Researcher: The target is a YopX family protein from the Bacillus subtilis group.

Target sequence: MNTAYRVWDGENMHYGDDVNLTLFIRDKVWTLYKDSAGLCPDIVASSQDGKSVLMWGTGLKDKSLYDGDIVKYGTFNYQKGVICYDTHQATFKIVPVLFYLENAGNGGWTGNSIRKTVPLKVIGDVYQNSELLVGVK

Starting minibinder sequence: SIIEAIKIIKKILRKRIKRYMYYLNKLEDEIEENGEGGEEVIILKIIIEILLNILEILEKLEKKLEEQQ

Backbone model:
């Protein structure tokens, strides 16, 4: 079972392997808490704050890949893609950047399936490295 | 105009790439189930990569021509 996650709070990326973080999910709402010296944990991000994004890991054993990662891939190592969850086929895909930009926010993704043998290199993510999305290889 | 021709070519190319990616995913699923690799998969991957490169070139060319207007 894969429970790896990370959260973009609009300024910083928080990875779920930080023992000081607690991800609370109820109904269709999530809230990310961080331990503090005070009486209550601090709220770092929430599904309802209008800016934060929860991203799940793909669960691939040999790859540390998350939804929203920008990767270099391909037979000749010259394509940029974004790791996206395709709700229609219920699987993560590598979506070419040009198609990612065309379909951002629409939920269905045309892209390559992620195979165990596909060489991939993570070069950033769509929140911290949006400059990589301008169509330059 | 040249810009309009580029837009038409890009539209055709996107449709073809999406169709080829769909077919590639189906072929790769069959190979994983049957345990056999195929030269057709490799060739199709190369074709898709070439078409994506051409599409990127057309995107850059279109933007450059629009900046000149």
């Amino acid at each position: 079972m894969n429970t790896a996650y990370r959260v973009w709070d609009g300024e910083n990326m928080h990875y779920g392997d930080d023992v000081n973080l607690t991800l609370f999910i109820r109904d269709k709402v999530w809230t990310l808490y961080k331990d503090s010296a005070g009486l209550c944990p601090d709220i770092v991000a929430s599904s309802q704050d209008g800016k934060s994004v929860l991203m799940w890991g793909t669960g691939l054993k040999d790859k540390s890949l998350y939804d929203g990662d920008i990767v270099k891939y391909g037979t000749f190592n010259y394509q940029k893609g974004v790791i996206c969850y395709d709700t229609h086929q219920a699987t993560f895909k590598i979506v070419p950047v040009l198609f990612y930009l065309e379909n951002a926010g629409n939920g269905g993704w045309t892209g390559n399936s992620i195979r165990k043998t596909v060489p991939l290199k993570v070069i950033g993510d769509v929140y911290q490295n949006s400059e990589l999305l301008v169509g330059v290889k | 105009s040249i810009i309009e021709a580029i837009k038409i070519i890009k539209k055709i190319l996107r449709k073809r790439i999406k169709r080829y990616m769909y077919y590639l995913n189906k072929l790769e699923d069959e190979i994983e189930e049957n345990g056999e690799g195929g030269e057709e998969v490799i060739i199709l991957k190369i074709i898709i990569e070439i078409l994506l490169n051409i599409l990127e070139i057309l995107e850059k060319l279109e933007k450059k021509l629009e900046e000149q207007q």

Modeller: Every structure and binding effect here comes from computation, not measurement.

Researcher: K18A, E49K, N53R and L55T in the binder: keep or toss?

Modeller: Toss; predicted binding worsens. In the starting binder, Lys18 forms a salt bridge with target Glu102, Glu49 hydrogen-bonds to the target backbone at Thr75 and Phe76, Asn53 bonds to target Gln79 and Lys137, and Leu55 meets target Leu98. The variant cannot be placed reliably. Reversing the charge beside that backbone may hurt, but no mutation is isolated.

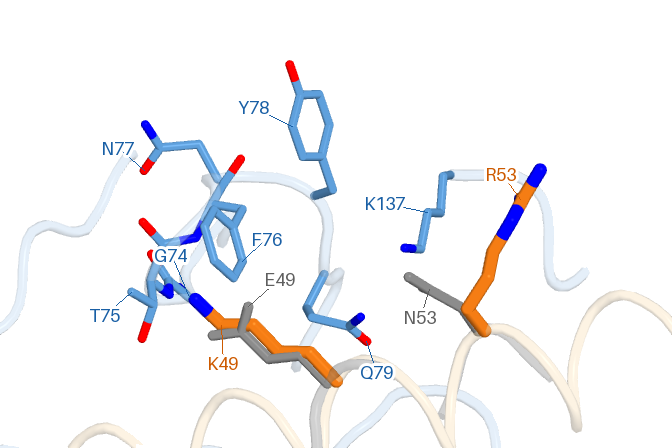
E49K and N53R laid onto the earlier pose near target Thr75, Phe76, Gln79 and Lys137, with old side chains gray, new ones orange and target residues blue. In every panel, a dashed line is a polar contact in that particular model; only those that persist from model to model count as bonds in the text.

Researcher: How do K18L, E49I, L52M and N53T change affinity?

Modeller: They probably lower it, so the starting design remains the current lead. No dependable pose emerges. Leucine and isoleucine cannot reproduce the polar bonds of binder Lys18 and Glu49, while methionine may fit differently where Leu52 rests against target Gln79 and Pro96.

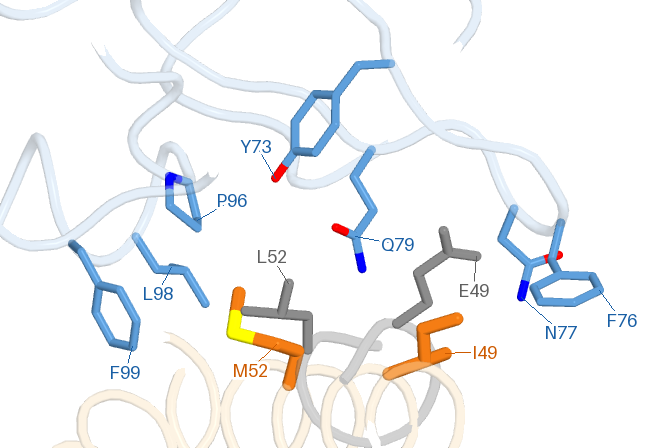
E49I and L52M near target Phe76, Gln79 and Pro96.

Researcher: Should I prioritize K18R, I46Y, E56N and I57D?

Modeller: Yes; predicted binding rises, and this becomes the current lead. Binder Arg18 preserves the contacts with target Phe99, Thr110 and Glu102, and Tyr46 takes over against target Phe76. Binder position 56 stays marginal and 57 makes no lasting contact, though Leu52 now reaches target Phe99. Such similar contacts leave the gain largely unexplained.

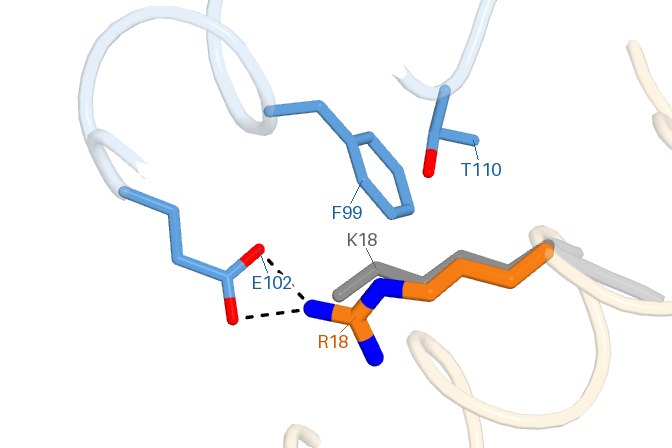
K18R beside target Phe99, Glu102 and Thr110.

Researcher: Can N25E with E59Y be regarded as beneficial?

Modeller: Yes, it is predicted to be beneficial, and both carry forward. Binder Asn25 bonds to the backbone of target Gly111 and Ser113. Glu25 instead bonds to target Asn112 and Ser113 and forms a salt bridge with Arg115, so an acid seems well suited to this loop. Binder Tyr59 still contacts target Leu98, perhaps offering it a better nonpolar surface. Either mutation could drive the gain.

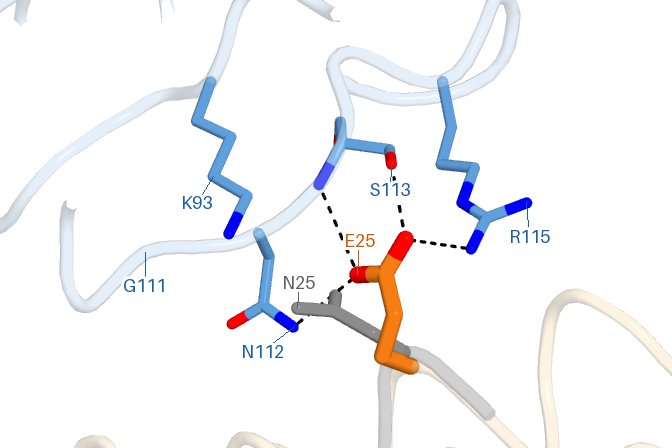
N25E among target Lys93, Asn112, Ser113 and Arg115.

Researcher: Is L24Y with K45E harmful or helpful to the complex?

Modeller: Neither; it is modelled as roughly neutral, so the current lead stands. Both binder positions previously only graze the target. Now Tyr24 leans on target Asn112, and Glu45 hydrogen-bonds to target Thr75. Losses elsewhere, including the salt bridge from binder Glu28 to target Arg115, may offset these additions.

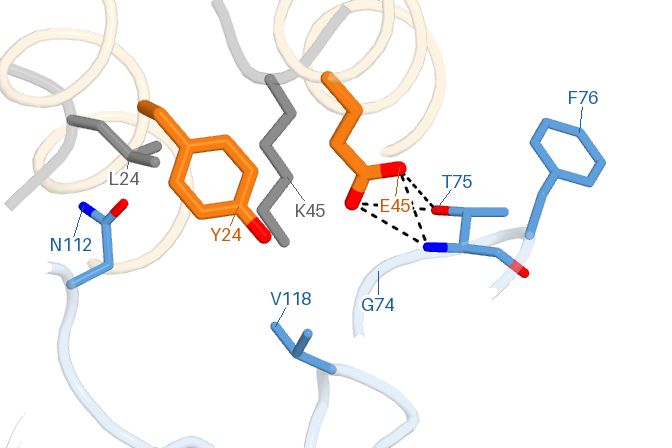
K45E and L24Y with target Gly74, Thr75 and Asn112.

Researcher: Is binding enhanced by L24H, D29M, Y46N and K60T?

Modeller: No, it is predicted to be greatly diminished, and the pose is uncertain. Methionine cannot replace the salt bridge from binder Asp29 to target Arg115, and asparagine offers target Phe76 much less surface than binder Tyr46. Either could matter, as could altering binder Lys60 beside target Val136 or Leu24 near target Asn112.

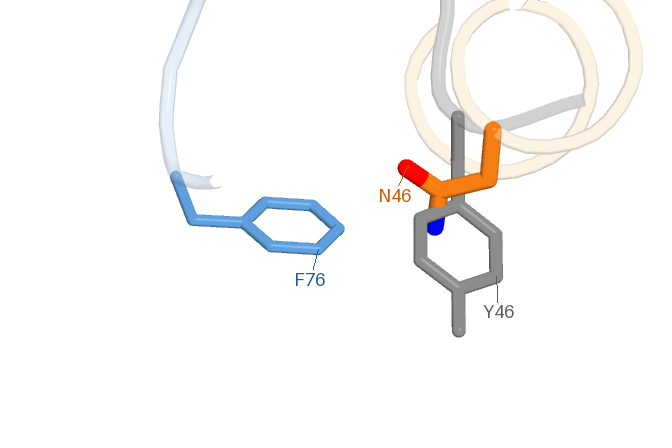
Y46N beside target Phe76.

Researcher: L55E and Y59V: keep or toss, binding-wise?

Modeller: Toss; computed binding worsens sharply. Binder Leu55 and Tyr59 both cover target Leu98. Glu55 still touches it but brings a charge against a hydrophobic side chain, while the shorter Val59 loses contact. Target Leu98 seems to prefer nonpolar neighbours with enough reach.

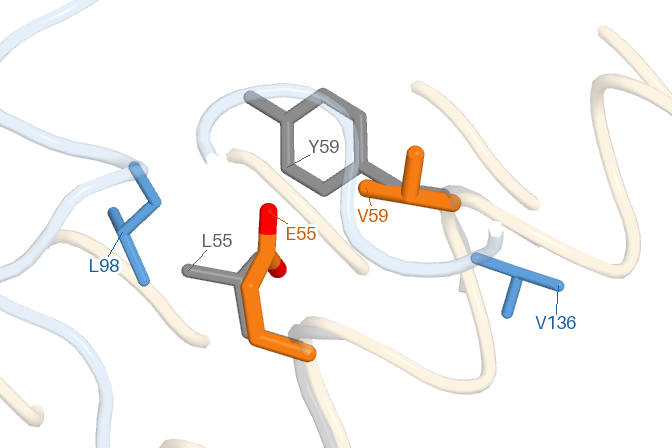
L55E and Y59V near target Leu98 and Val136.

Researcher: How do R18M, I42V, E49K and K60E change affinity?

Modeller: They probably lower it substantially. Binder Glu49 bonds to the target backbone from Thr75 to Asn77, whereas Lys49 merely lies against target Tyr78. Lysine's side chain cannot accept hydrogen bonds, which may explain that loss. Binder Met18 also gives up the bond to target Thr110, and Glu60 leaves target Val136, although Val42 stays on target Phe76.

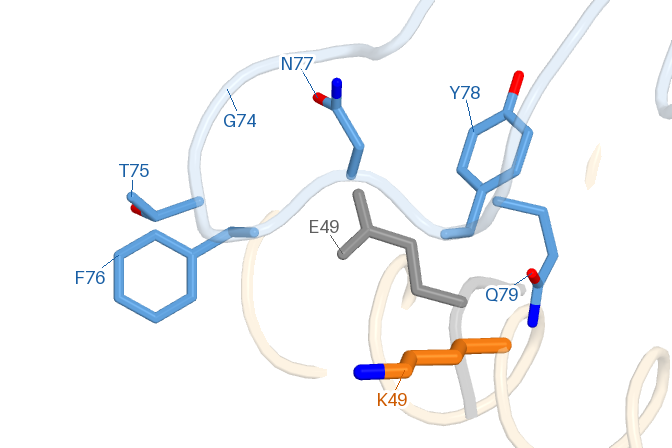
E49K with target Thr75, Phe76, Asn77 and Tyr78.

Researcher: Should I prioritize M21N, E32D, Y46W and L55V?

Modeller: No; expected binding falls steeply. Binder Met21 nestles among target Pro96, Thr110, Gly111 and Asn112, a space that short, polar asparagine may fill poorly. The other mutations shorten side chains facing target Arg115 and Leu98 and enlarge the ring at target Phe76. Without a trustworthy pose, the cause stays open.

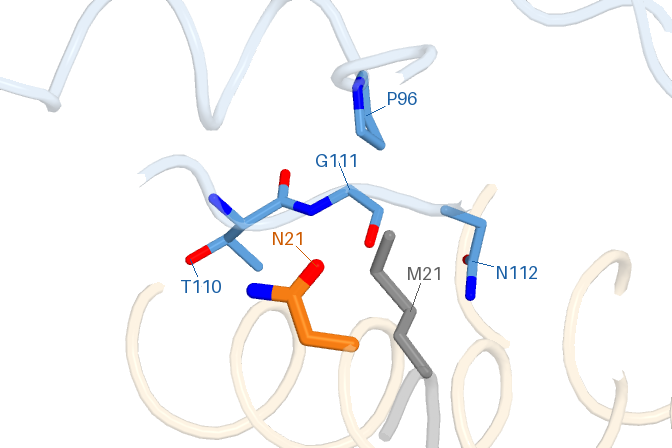
M21N laid onto the earlier pose among target Pro96, Thr110, Gly111 and Asn112.

Researcher: Is R14S with K60E beneficial for engaging the target?

Modeller: No, it is predicted to be detrimental. Binder Arg14 lies along target Phe99 and Glu102, which the small Ser14 hardly reaches, and Glu60 drops the contact with target Val136. Binder Met21 and Glu25 also lose hydrogen bonds to target Asn112, so the cost may extend beyond the mutated sites.

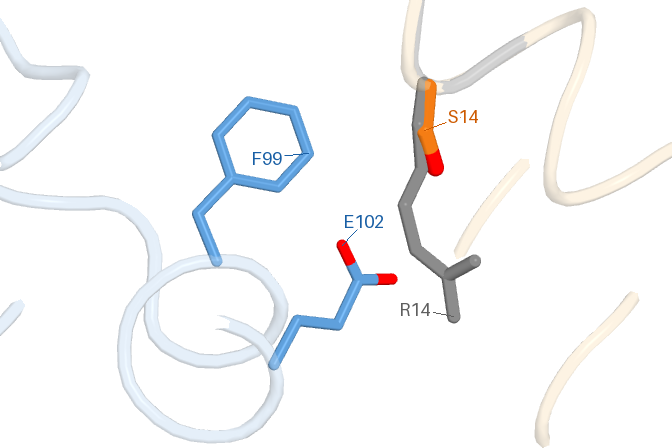
R14S beside target Phe99 and Glu102.

Researcher: Are M21K, E28V, K60P and K63Y harmful or helpful?

Modeller: Very harmful in the prediction, with no settled placement. Lysine would put a charge in binder Met21's niche by target Pro96, and valine cannot retain Glu28's salt bridge to target Arg115. Proline at 60 may also disrupt the binder's second helix, whose Lys63 has no stable target contact to lose.

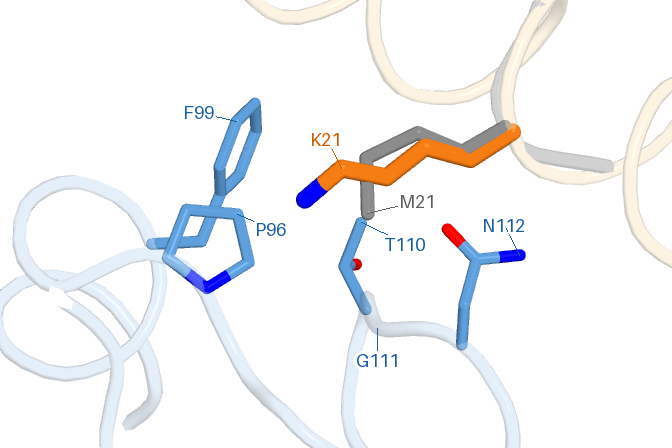
M21K laid onto the earlier pose near target Pro96, Phe99 and Thr110.

Researcher: Do R14W, L52I, Y59F and K63H enhance binding?

Modeller: No, modelled binding is much diminished. Binder Leu52 touches target Gln79, Pro96 and Phe99, but Ile52 retains only Pro96, perhaps because it branches closer to the backbone. Hydrogen bonds to target Gln79 and Asn112 disappear elsewhere. Binder Trp14 and Phe59 keep their partners and His63 stays clear, though that doesn't rule them out.

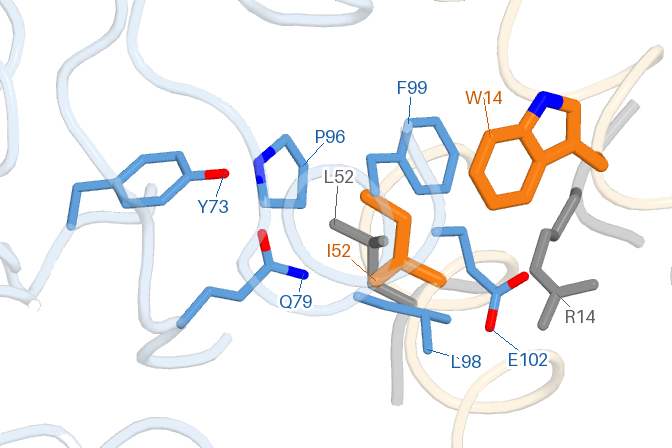
L52I and R14W with target Gln79, Pro96, Phe99 and Glu102.

Researcher: R14S, K45E, N56Q and K60E: keep or toss?

Modeller: Keep; predicted binding improves, making this the current lead. Where binder Lys45 only skims the target, Glu45 bonds to the backbone of Thr75, Phe76 and Asn77, taking over much of binder Glu49's role. The longer Gln56 settles against target Leu98, Ser14 touches target Phe99, and Glu60 leaves target Val136.

R14S and K60E are unfavorable as a pair, so the gain points to K45E, N56Q or both. K45E is neutral alongside L24Y in an earlier round, so its value may depend on context.

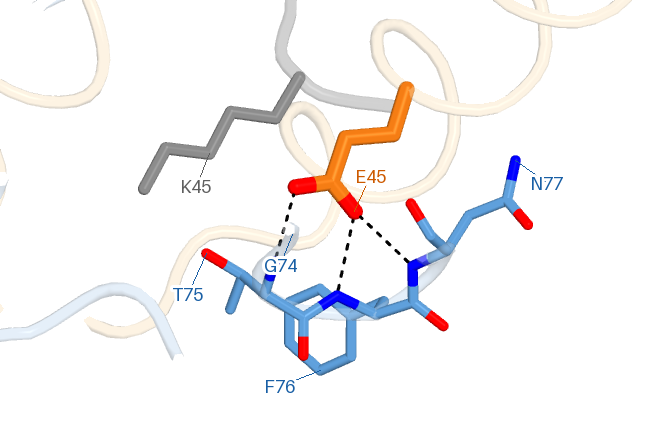
K45E beside target Gly74, Thr75, Phe76 and Asn77.

Researcher: What do E45Q, E49S, Q56M and Y59W do to affinity?

Modeller: They probably lower it. Binder Gln45 loses glutamate's backbone bonds despite its similar size, suggesting that charge matters at this loop. Ser49 trades target Asn77 and a salt bridge with Lys137 for bonds to Gln79. Binder Met56 and Trp59 still cover target Leu98, but Tyr59's hydrogen bond to target Glu102 is gone.

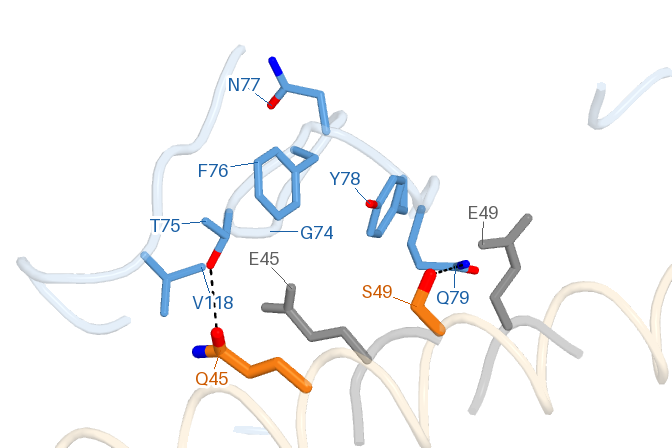
E49S and E45Q near target Thr75, Phe76, Asn77 and Gln79.

Researcher: Should E25R, E28A, L52M and L55F be a priority?

Modeller: No; predicted binding falls heavily, and the binder sits differently. Arg25 loses Glu25's salt bridges to target Lys93 and Arg115, plausibly through charge repulsion, and Ala28 scarcely reaches Arg115. Binder Met52 shifts from target Val136 toward Thr110 and Gly111, while Phe55 leaves target Leu98 for Phe99 and Thr110.

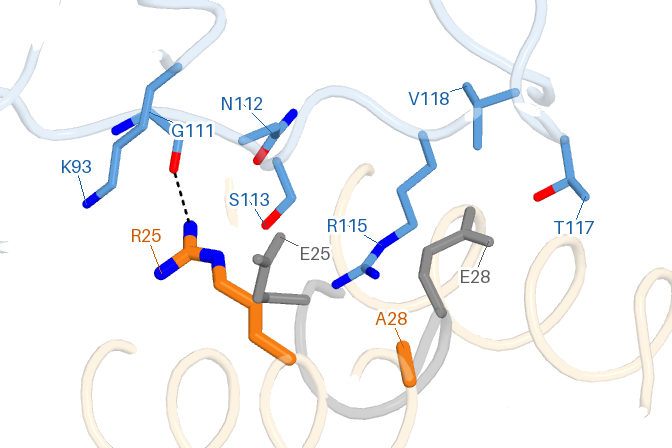
E25R and E28A near target Lys93, Ser113 and Arg115.

Researcher: Can S14Y, R18Y, D29E and E32D be regarded as beneficial?

Modeller: No, they are computed to be strongly detrimental. Binder Asp29 and Glu32 both form salt bridges with target Arg115, and neither replacement holds a contact. Their charges are unchanged, so side-chain length may matter. The tyrosines could contribute too: binder Tyr14 adds target Glu102, while Tyr18 loses target Phe99.

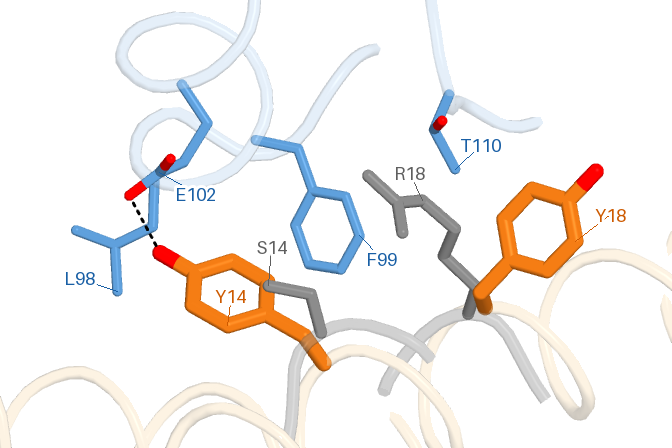
R18Y and S14Y with target Phe99, Glu102 and Thr110.

Researcher: Which design is best overall?

Modeller: The one carrying R14S, K18R, N25E, K45E, I46Y, E56Q, I57D, E59Y and K60E. It is predicted to bind far better than the start, with a confidently modelled interface.

Final sequence: SIIEAIKIIKKILSKRIRRYMYYLEKLEDEIEENGEGGEEVIILEYIIEILLNILQDLYELEKKLEEQQ

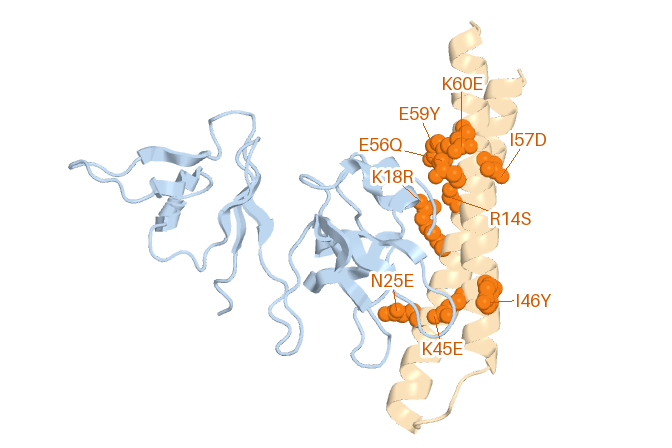
The final complex, with the target pale blue, the binder pale orange and side chains that differ from the start as orange spheres.

Researcher: What does this target want from a binder?

Modeller: Since the mutations come in groups, individual preferences are inferences. On the binder's first helix, the predictions favor an acidic cluster of Glu25, Glu28, Asp29 and Glu32 around target Arg115, with Glu25 also reaching target Lys93, Asn112 and Ser113. They favor flexible, nonpolar Met21 by target Pro96, with binder Ile17 and Arg18 covering target Phe99.

On the second helix, they favor Glu45 and Glu49 as hydrogen-bond acceptors for the target's Thr75 to Asn77 loop, nonpolar Val41 and Ile42 at target Phe76, and Leu52 at target Pro96. Binder Leu55, Gln56 and Tyr59 give target Leu98 uncharged cover.

The predictions disfavor variants with positive charge at binder positions 25 or 49, polar replacements for Met21, or charged or shortened side chains at 55 and 59. Even conservative swaps at 29, 32 and 52 deserve caution.